# Tuning a minibinder against a Verrucomicrobiales metallopeptidase family protein

The surface covered by the binder was largely helical, with exposed leucine and isoleucine side chains bordered by charged residues. It belonged to a metallopeptidase family protein from Verrucomicrobiales.

Target sequence: MSPEHLENLASTVIEQTLRRLPEAIRRAAEACLIETAWMAEAVKHEPDLAEDTLGLFEGQSHEAGEFASGPGDLPRIRLFLDNLWDYAEQDRETFREEVRVTLLHELGHYLGMDEDRVEELGLG

The 66-residue binder met it with two helices and their connecting loop.

Starting sequence: QPPLSRDEIFLAFARRAFRLLRERFGMPASPSRSRSDSPAERRYRRAMADLFDALEALGELFQALQ

Co-folded model of the target and the binder:
Amino acid sequence: MSPEHLENLASTVIEQTLRRLPEAIRRAAEACLIETAWMAEAVKHEPDLAEDTLGLFEGQSHEAGEFASGPGDLPRIRLFLDNLWDYAEQDRETFREEVRVTLLHELGHYLGMDEDRVEELGLG
Amino acid sequence: QPPLSRDEIFLAFARRAFRLLRERFGMPASPSRSRSDSPAERRYRRAMADLFDALEALGELFQALQ
């Protein structure tokens, strides 16, 4: 499967996963940059990146971004398609499921961080 | 201050549930999934997916009750 086909397949899964979320949760998730990536390329520029990583959340909660604005502070989720494809043993259906569960794993972490920020800001 | 909307209450509930789930499983704050995972990490990942499925269903139920 070509890199372009994998990117299209993953993007479709990402969109479908987000669309099924309840509106309030989807808006919170969409404040995060959700990107596909290639580990083979990323390791050339990121010496601290663990090369067996399937998905990675970086940054702080949406609310925290107001206080620490900078490129490295933006919330971002990366899904490493080459690693996910290998983990799925080159099976299309398994790859779609692993993209979904990996995205949800990182979103769950991100959303749990935001609860702490909501309380700190006195919104509740 | 205006009262929280239904969506804001639902989001607050969901955020709290995600935090409690992470704490129950003793998961680190470092948010990554690696190819090599432990049985505890697999259970956590499954519980996380189930929570999202439950929140989807709960959101649909609230819509149907309107």

All structures and outcomes here were computed, not measured. Each candidate was made from, and compared with, the current lead, the best design up to that point. Residues belong to the binder unless marked as the target's.

## p.Ser30Asn/p.Ser34Arg

In the loop, Ser30 had no steady contact, and Ser34 grazed target Asp52 and Leu54. Once both changes were made, the binder was predicted to bind more tightly, and this candidate became the current lead. Asn30 brushed target His109, while Arg34 lay against target Ala50, Asp52 and Thr53. Its salt bridge to that aspartate may have helped, though neither change was tried alone.

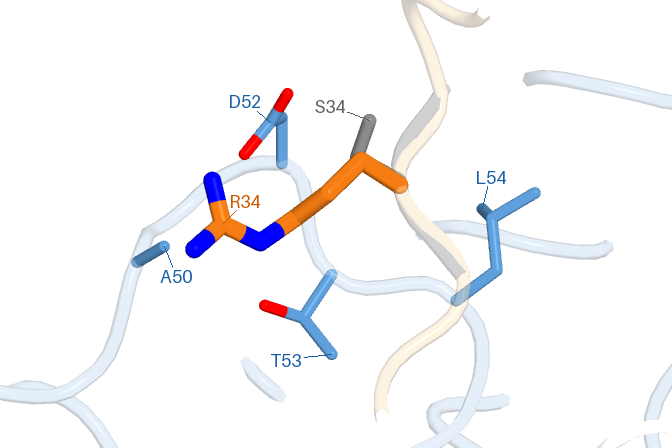
Position 34 before (gray) and after (orange) p.Ser34Arg, with target Ala50, Asp52, Thr53 and Leu54 in blue. In every panel, a dashed line is a polar contact in that particular model; the text goes by what most predictions agree on, which may be fewer bonds.

## p.Arg15Asn/p.Phe52Ile

Arg15, in helix 1, hydrogen-bonded to the backbone of target Leu111. Phe52, in helix 2, nestled among target Leu21, Leu104, Leu107, Gly108 and Leu111. With these changes, the computed verdict was severely impaired binding. The binder could not be placed reliably, leaving no contacts to explain the loss.

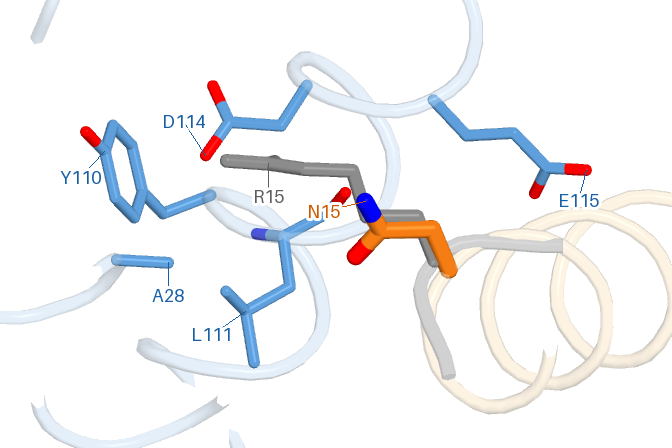
The p.Arg15Asn change, with target Leu111, Asp114 and Glu115.

## p.Arg34Thr/p.Arg35Ser

Loop residues Arg34 and Arg35 formed salt bridges with target Asp52 and Asp86, respectively. The predicted consequence was preserved binding, and the current lead stayed. Both bridges vanished, but Ser35 kept a backbone hydrogen bond to target Asp52 and Ser36 gained a bond to it, perhaps compensating.

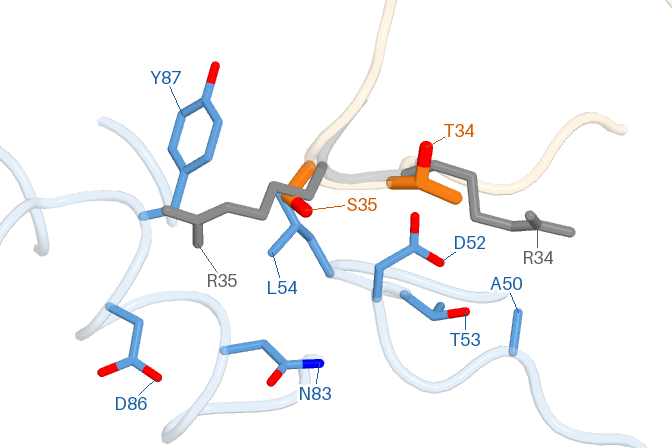
The p.Arg34Thr/p.Arg35Ser changes, with target Asp52, Asp86 and Tyr87.

## p.Glu56Tyr

Glu56, in helix 2, formed a salt bridge with target Arg20. Once tyrosine replaced it, modelled binding was much as before, and the change was dropped. Tyr56 still leaned on that arginine, suggesting the charge pair was dispensable.

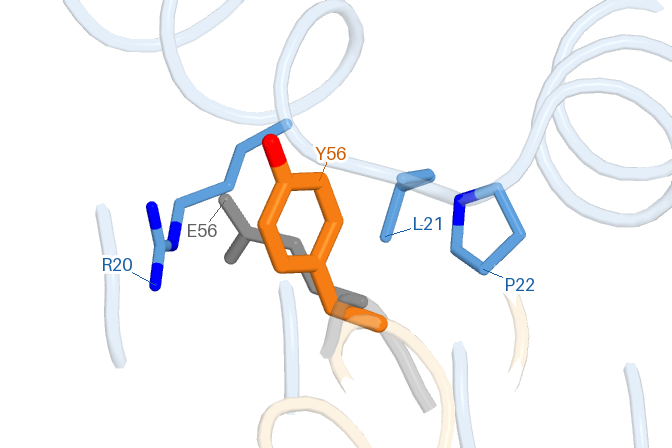
The p.Glu56Tyr change, with target Arg20, Leu21 and Pro22.

## p.Ala12Ser/p.Arg22Met

Neither helix 1 residue touched the target steadily. With both replaced, the predicted verdict was impaired binding. Met22 reached target His109 and Gly112, while Ser12 made no lasting contact. These contacts did not explain the loss, though serine generally suits helices less than alanine does.

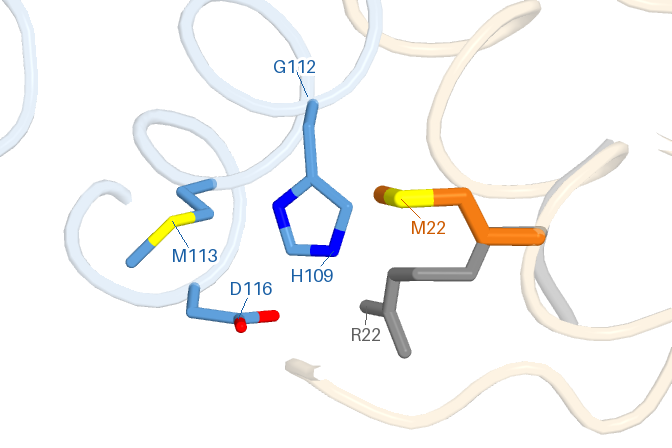
The p.Arg22Met change, with target His109 and Gly112.

## p.Arg19Leu/p.Asp53Glu

Arg19, in helix 1, touched target Asp116, and Asp53, in helix 2, paired with target Arg100. The computed consequence was preserved binding, and neither change was kept. Leu19 grazed target Gly112 and Glu53 lost the salt bridge, so neither original contact seemed essential.

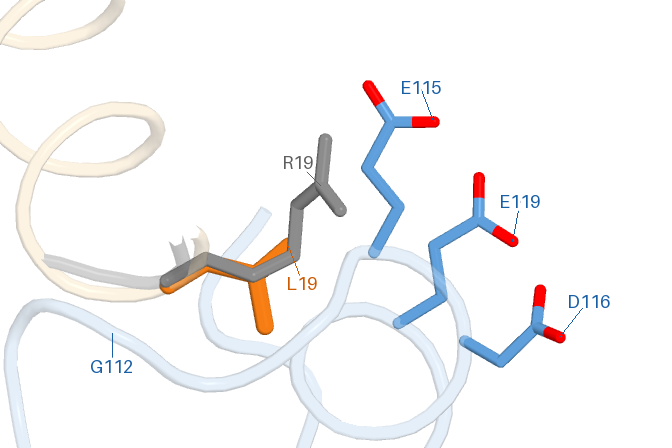
The p.Arg19Leu change, with target Gly112 and Asp116.

## p.Ser32Pro

Ser32, in the loop, rested on target Leu56. Once proline was in place, the binder was predicted to hold more tightly, and this became the current lead. Pro32 kept that contact, and the Pro31 backbone gained a hydrogen bond to target His109. Proline restricts backbone motion and may have steadied the loop's bound shape.

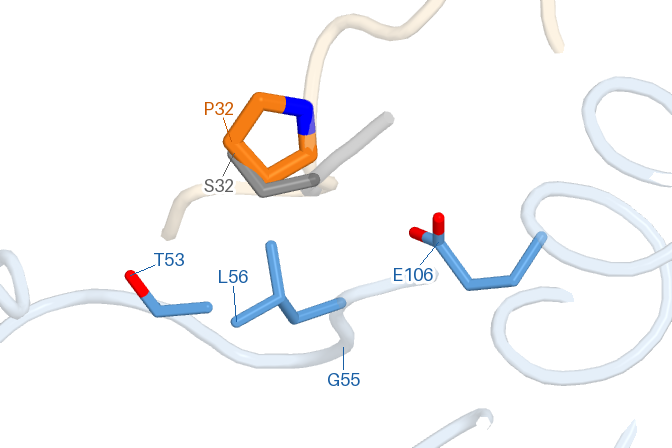
The p.Ser32Pro change, with target Gly55 and Leu56.

## p.Arg34Tyr

Arg34 still formed its salt bridge with target Asp52. With tyrosine introduced, the modelled verdict was greatly impaired binding. Tyr34 found no steady partner, and Asn30 and Pro31 lost their hydrogen bonds to the target. The bulky ring probably unsettled the loop.

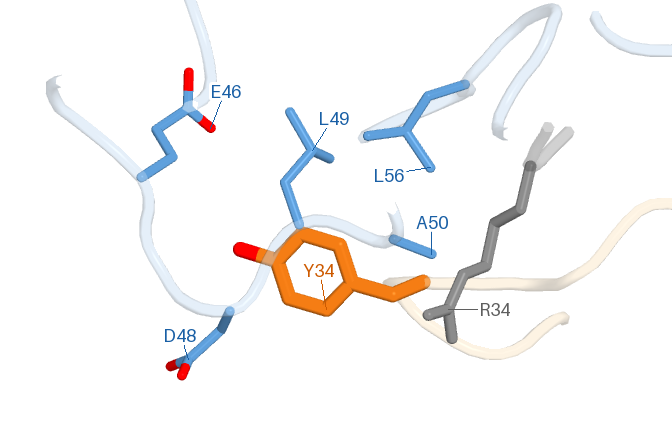
The p.Arg34Tyr change, with the old binder laid onto the new pose near target Asp48, Leu49 and Ala50.

## p.Phe10Met/p.Asn30Ile

Phe10, in helix 1, covered target Pro22 and Ile25, while Asn30 now hydrogen-bonded to the backbone of target Phe57. The predicted consequence was much weaker binding. Met10 retained only target Ile25, and Ile30 lay against target His109, without the hydrogen bond. Either loss could have mattered.

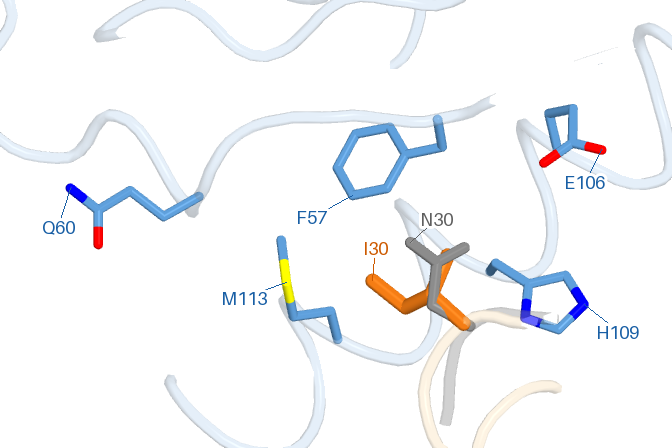
The p.Asn30Ile change, with target Phe57, His109 and Met113.

## p.Asn30Ile

This candidate changed only Asn30, the partner of target Phe57. Once isoleucine replaced it, the binder was expected to bind more loosely. Ile30 again met target His109, its side chain unable to hydrogen-bond. The milder loss suggested that p.Phe10Met had also hurt the previous candidate.

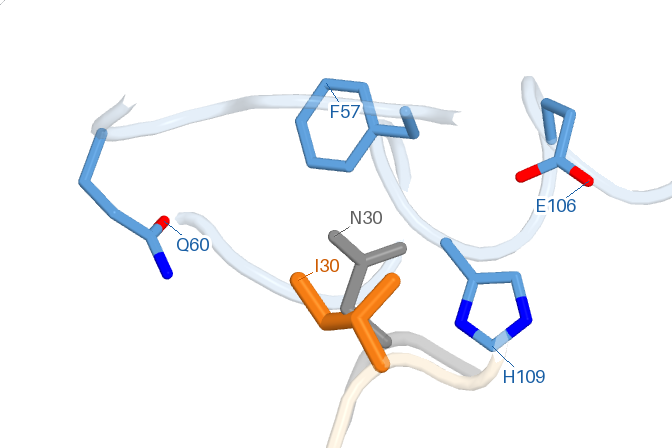
The p.Asn30Ile change, with target Phe57, Gln60 and His109.

## p.Arg22Ile

In the current lead, Arg22 hydrogen-bonded to the backbone of target Gly112. With isoleucine introduced, the computed verdict was impaired binding. Ile22 touched that glycine without bonding, as methionine had, so this position may have needed a long hydrogen-bond donor.

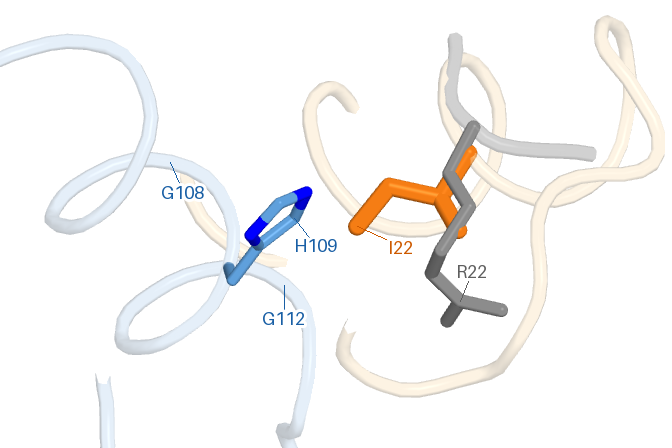
The p.Arg22Ile change, with target Gly108, His109 and Gly112.

## p.Phe52Met

Phe52 occupied the target's leucine-rich patch. The predicted consequence of methionine was greatly weakened binding. Met52 kept target Leu21 and Leu104 but lost target Leu107, Gly108 and Leu111. A slim, flexible chain apparently could not replace the broad ring, despite being hydrophobic.

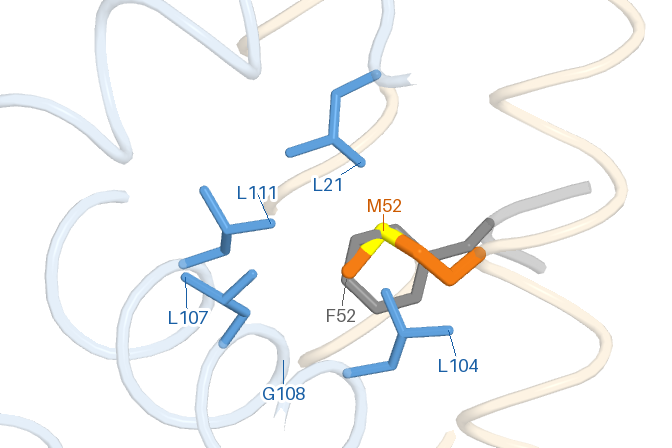
The p.Phe52Met change, with target Leu21, Leu104, Leu107 and Leu111.

## p.Phe52His

The same ring among the target's leucines was exchanged for a smaller, polar one. Once histidine was in place, modelled binding was looser. His52 hydrogen-bonded to target Arg20, Arg100 and the Thr17 backbone, but left target Leu107, Gly108 and Leu111. The polar bonds seemingly repaid only part of the lost packing.

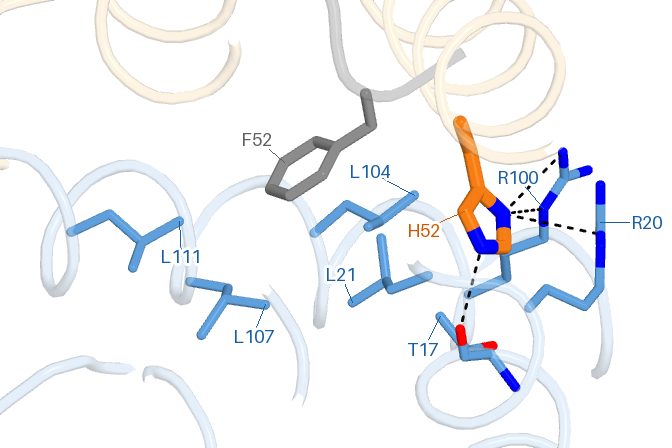
The p.Phe52His change, with target Thr17, Arg20, Arg100 and Leu104.

## p.Pro32Phe/p.Arg33Ile

Pro32 touched target Leu56. Its loop neighbor Arg33 formed a salt bridge with target Glu98 and hydrogen bonds with target Tyr87 and Thr102. With both changed, the predicted verdict was impaired binding. Phe32 kept the leucine contact, while Ile33 held backbone bonds to target Leu54 and Gly55 but lost arginine's polar links. That loss, or a floppier loop, could have been responsible.

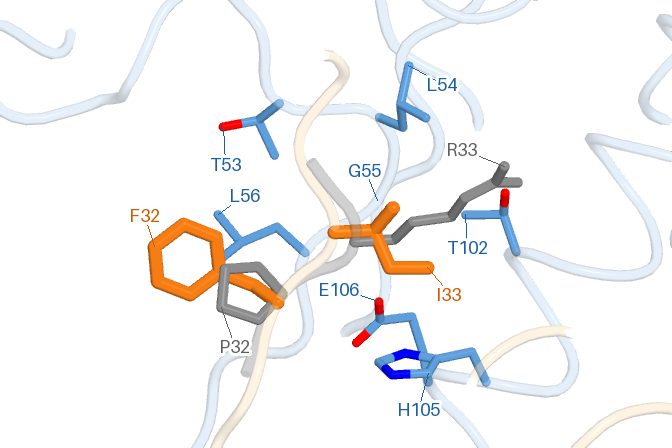
The p.Pro32Phe/p.Arg33Ile changes, with target Leu54, Leu56 and Thr102.

## p.Arg34Gln/p.Ala49Val

Arg34 paired with target Asp52, while Ala49, in helix 2, had no steady contact. The computed consequence was strengthened binding, and this candidate became the current lead. Gln34 hydrogen-bonded to target Asp52, as did the Ser36 backbone, and Val49 reached target Leu104. A better-seated loop, added hydrophobic contact or both may have helped.

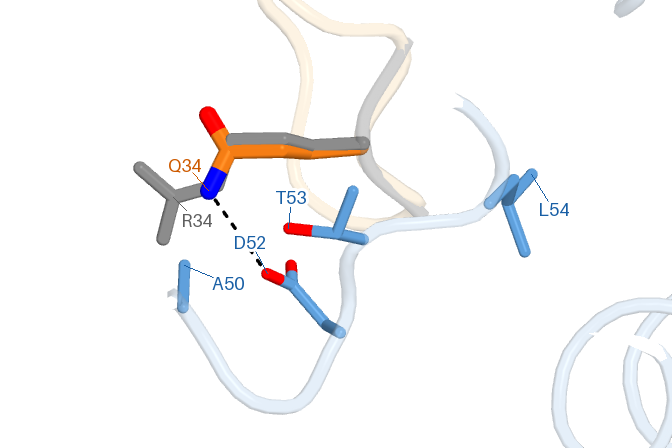
The p.Arg34Gln change, with target Asp52 and Thr53.

## p.Glu56Thr

Glu56 retained its salt bridge to target Arg20. Once threonine replaced it, the binder was predicted to bind about as before, and the current lead stayed. Thr56 only skimmed target Arg20, Leu21 and Pro22, again suggesting a tolerant position.

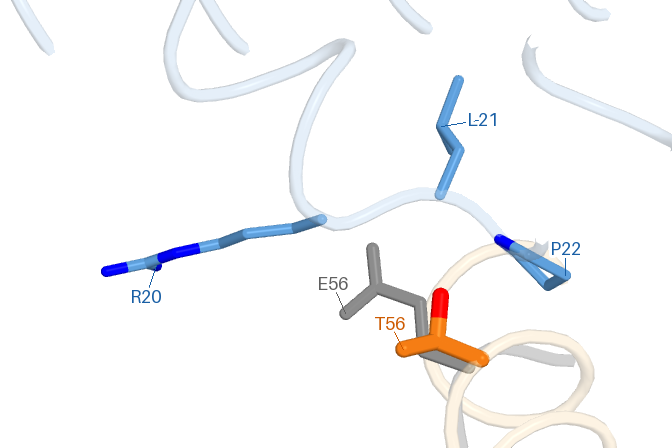
The p.Glu56Thr change, with target Arg20, Leu21 and Pro22.

## p.Phe10Glu/p.Tyr44Thr

Phe10 lay on target Pro22 and Ile25, and Tyr44, in helix 2, hydrogen-bonded to target His109. With both rings removed, the modelled verdict was impaired binding. Glu10 merely brushed target Pro22 and Ala24, and Thr44 had no steady contact. Charge probably suited that nonpolar patch poorly, but the two effects were not separated.

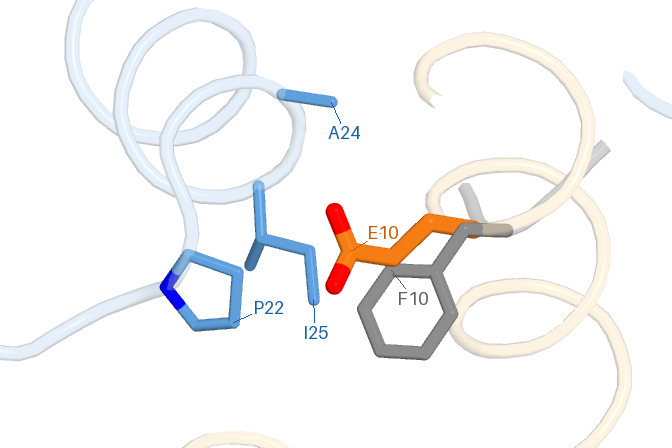
The p.Phe10Glu change, with target Pro22, Ala24 and Ile25.

## The resulting design

The best design carried p.Ser30Asn/p.Ser32Pro/p.Ser34Gln/p.Ala49Val. It was predicted to bind far better than the start, with a confidently modelled interface.

Final sequence: QPPLSRDEIFLAFARRAFRLLRERFGMPANPPRQRSDSPAERRYRRAMVDLFDALEALGELFQALQ

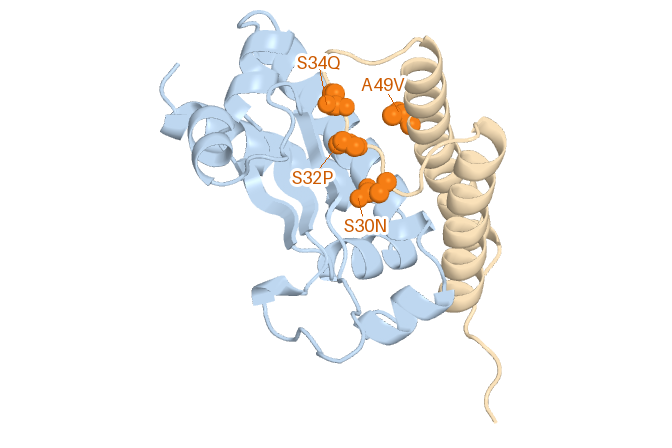
The final complex, with the target pale blue, the binder pale orange and side chains differing from the start as orange spheres.

## What this target wanted

On the helices, the predictions favored phenylalanine at position 52 against the target's leucines, probably another at 10 over target Pro22 and Ile25, and arginine at 22 near target Gly112. In the loop, they favored asparagine at 30 for the target Phe57 backbone, proline at 32, and a polar, nonaromatic residue at 34 beside target Asp52. Support for Arg15, Arg33, Tyr44 and Val49 came only from paired changes, while positions 19, 35, 53 and 56 appeared tolerant.

The predictions argued against smaller or polar replacements at 52, tyrosine at 34, and nonpolar side chains at 22 or 30, where the target's backbone offered hydrogen bonds.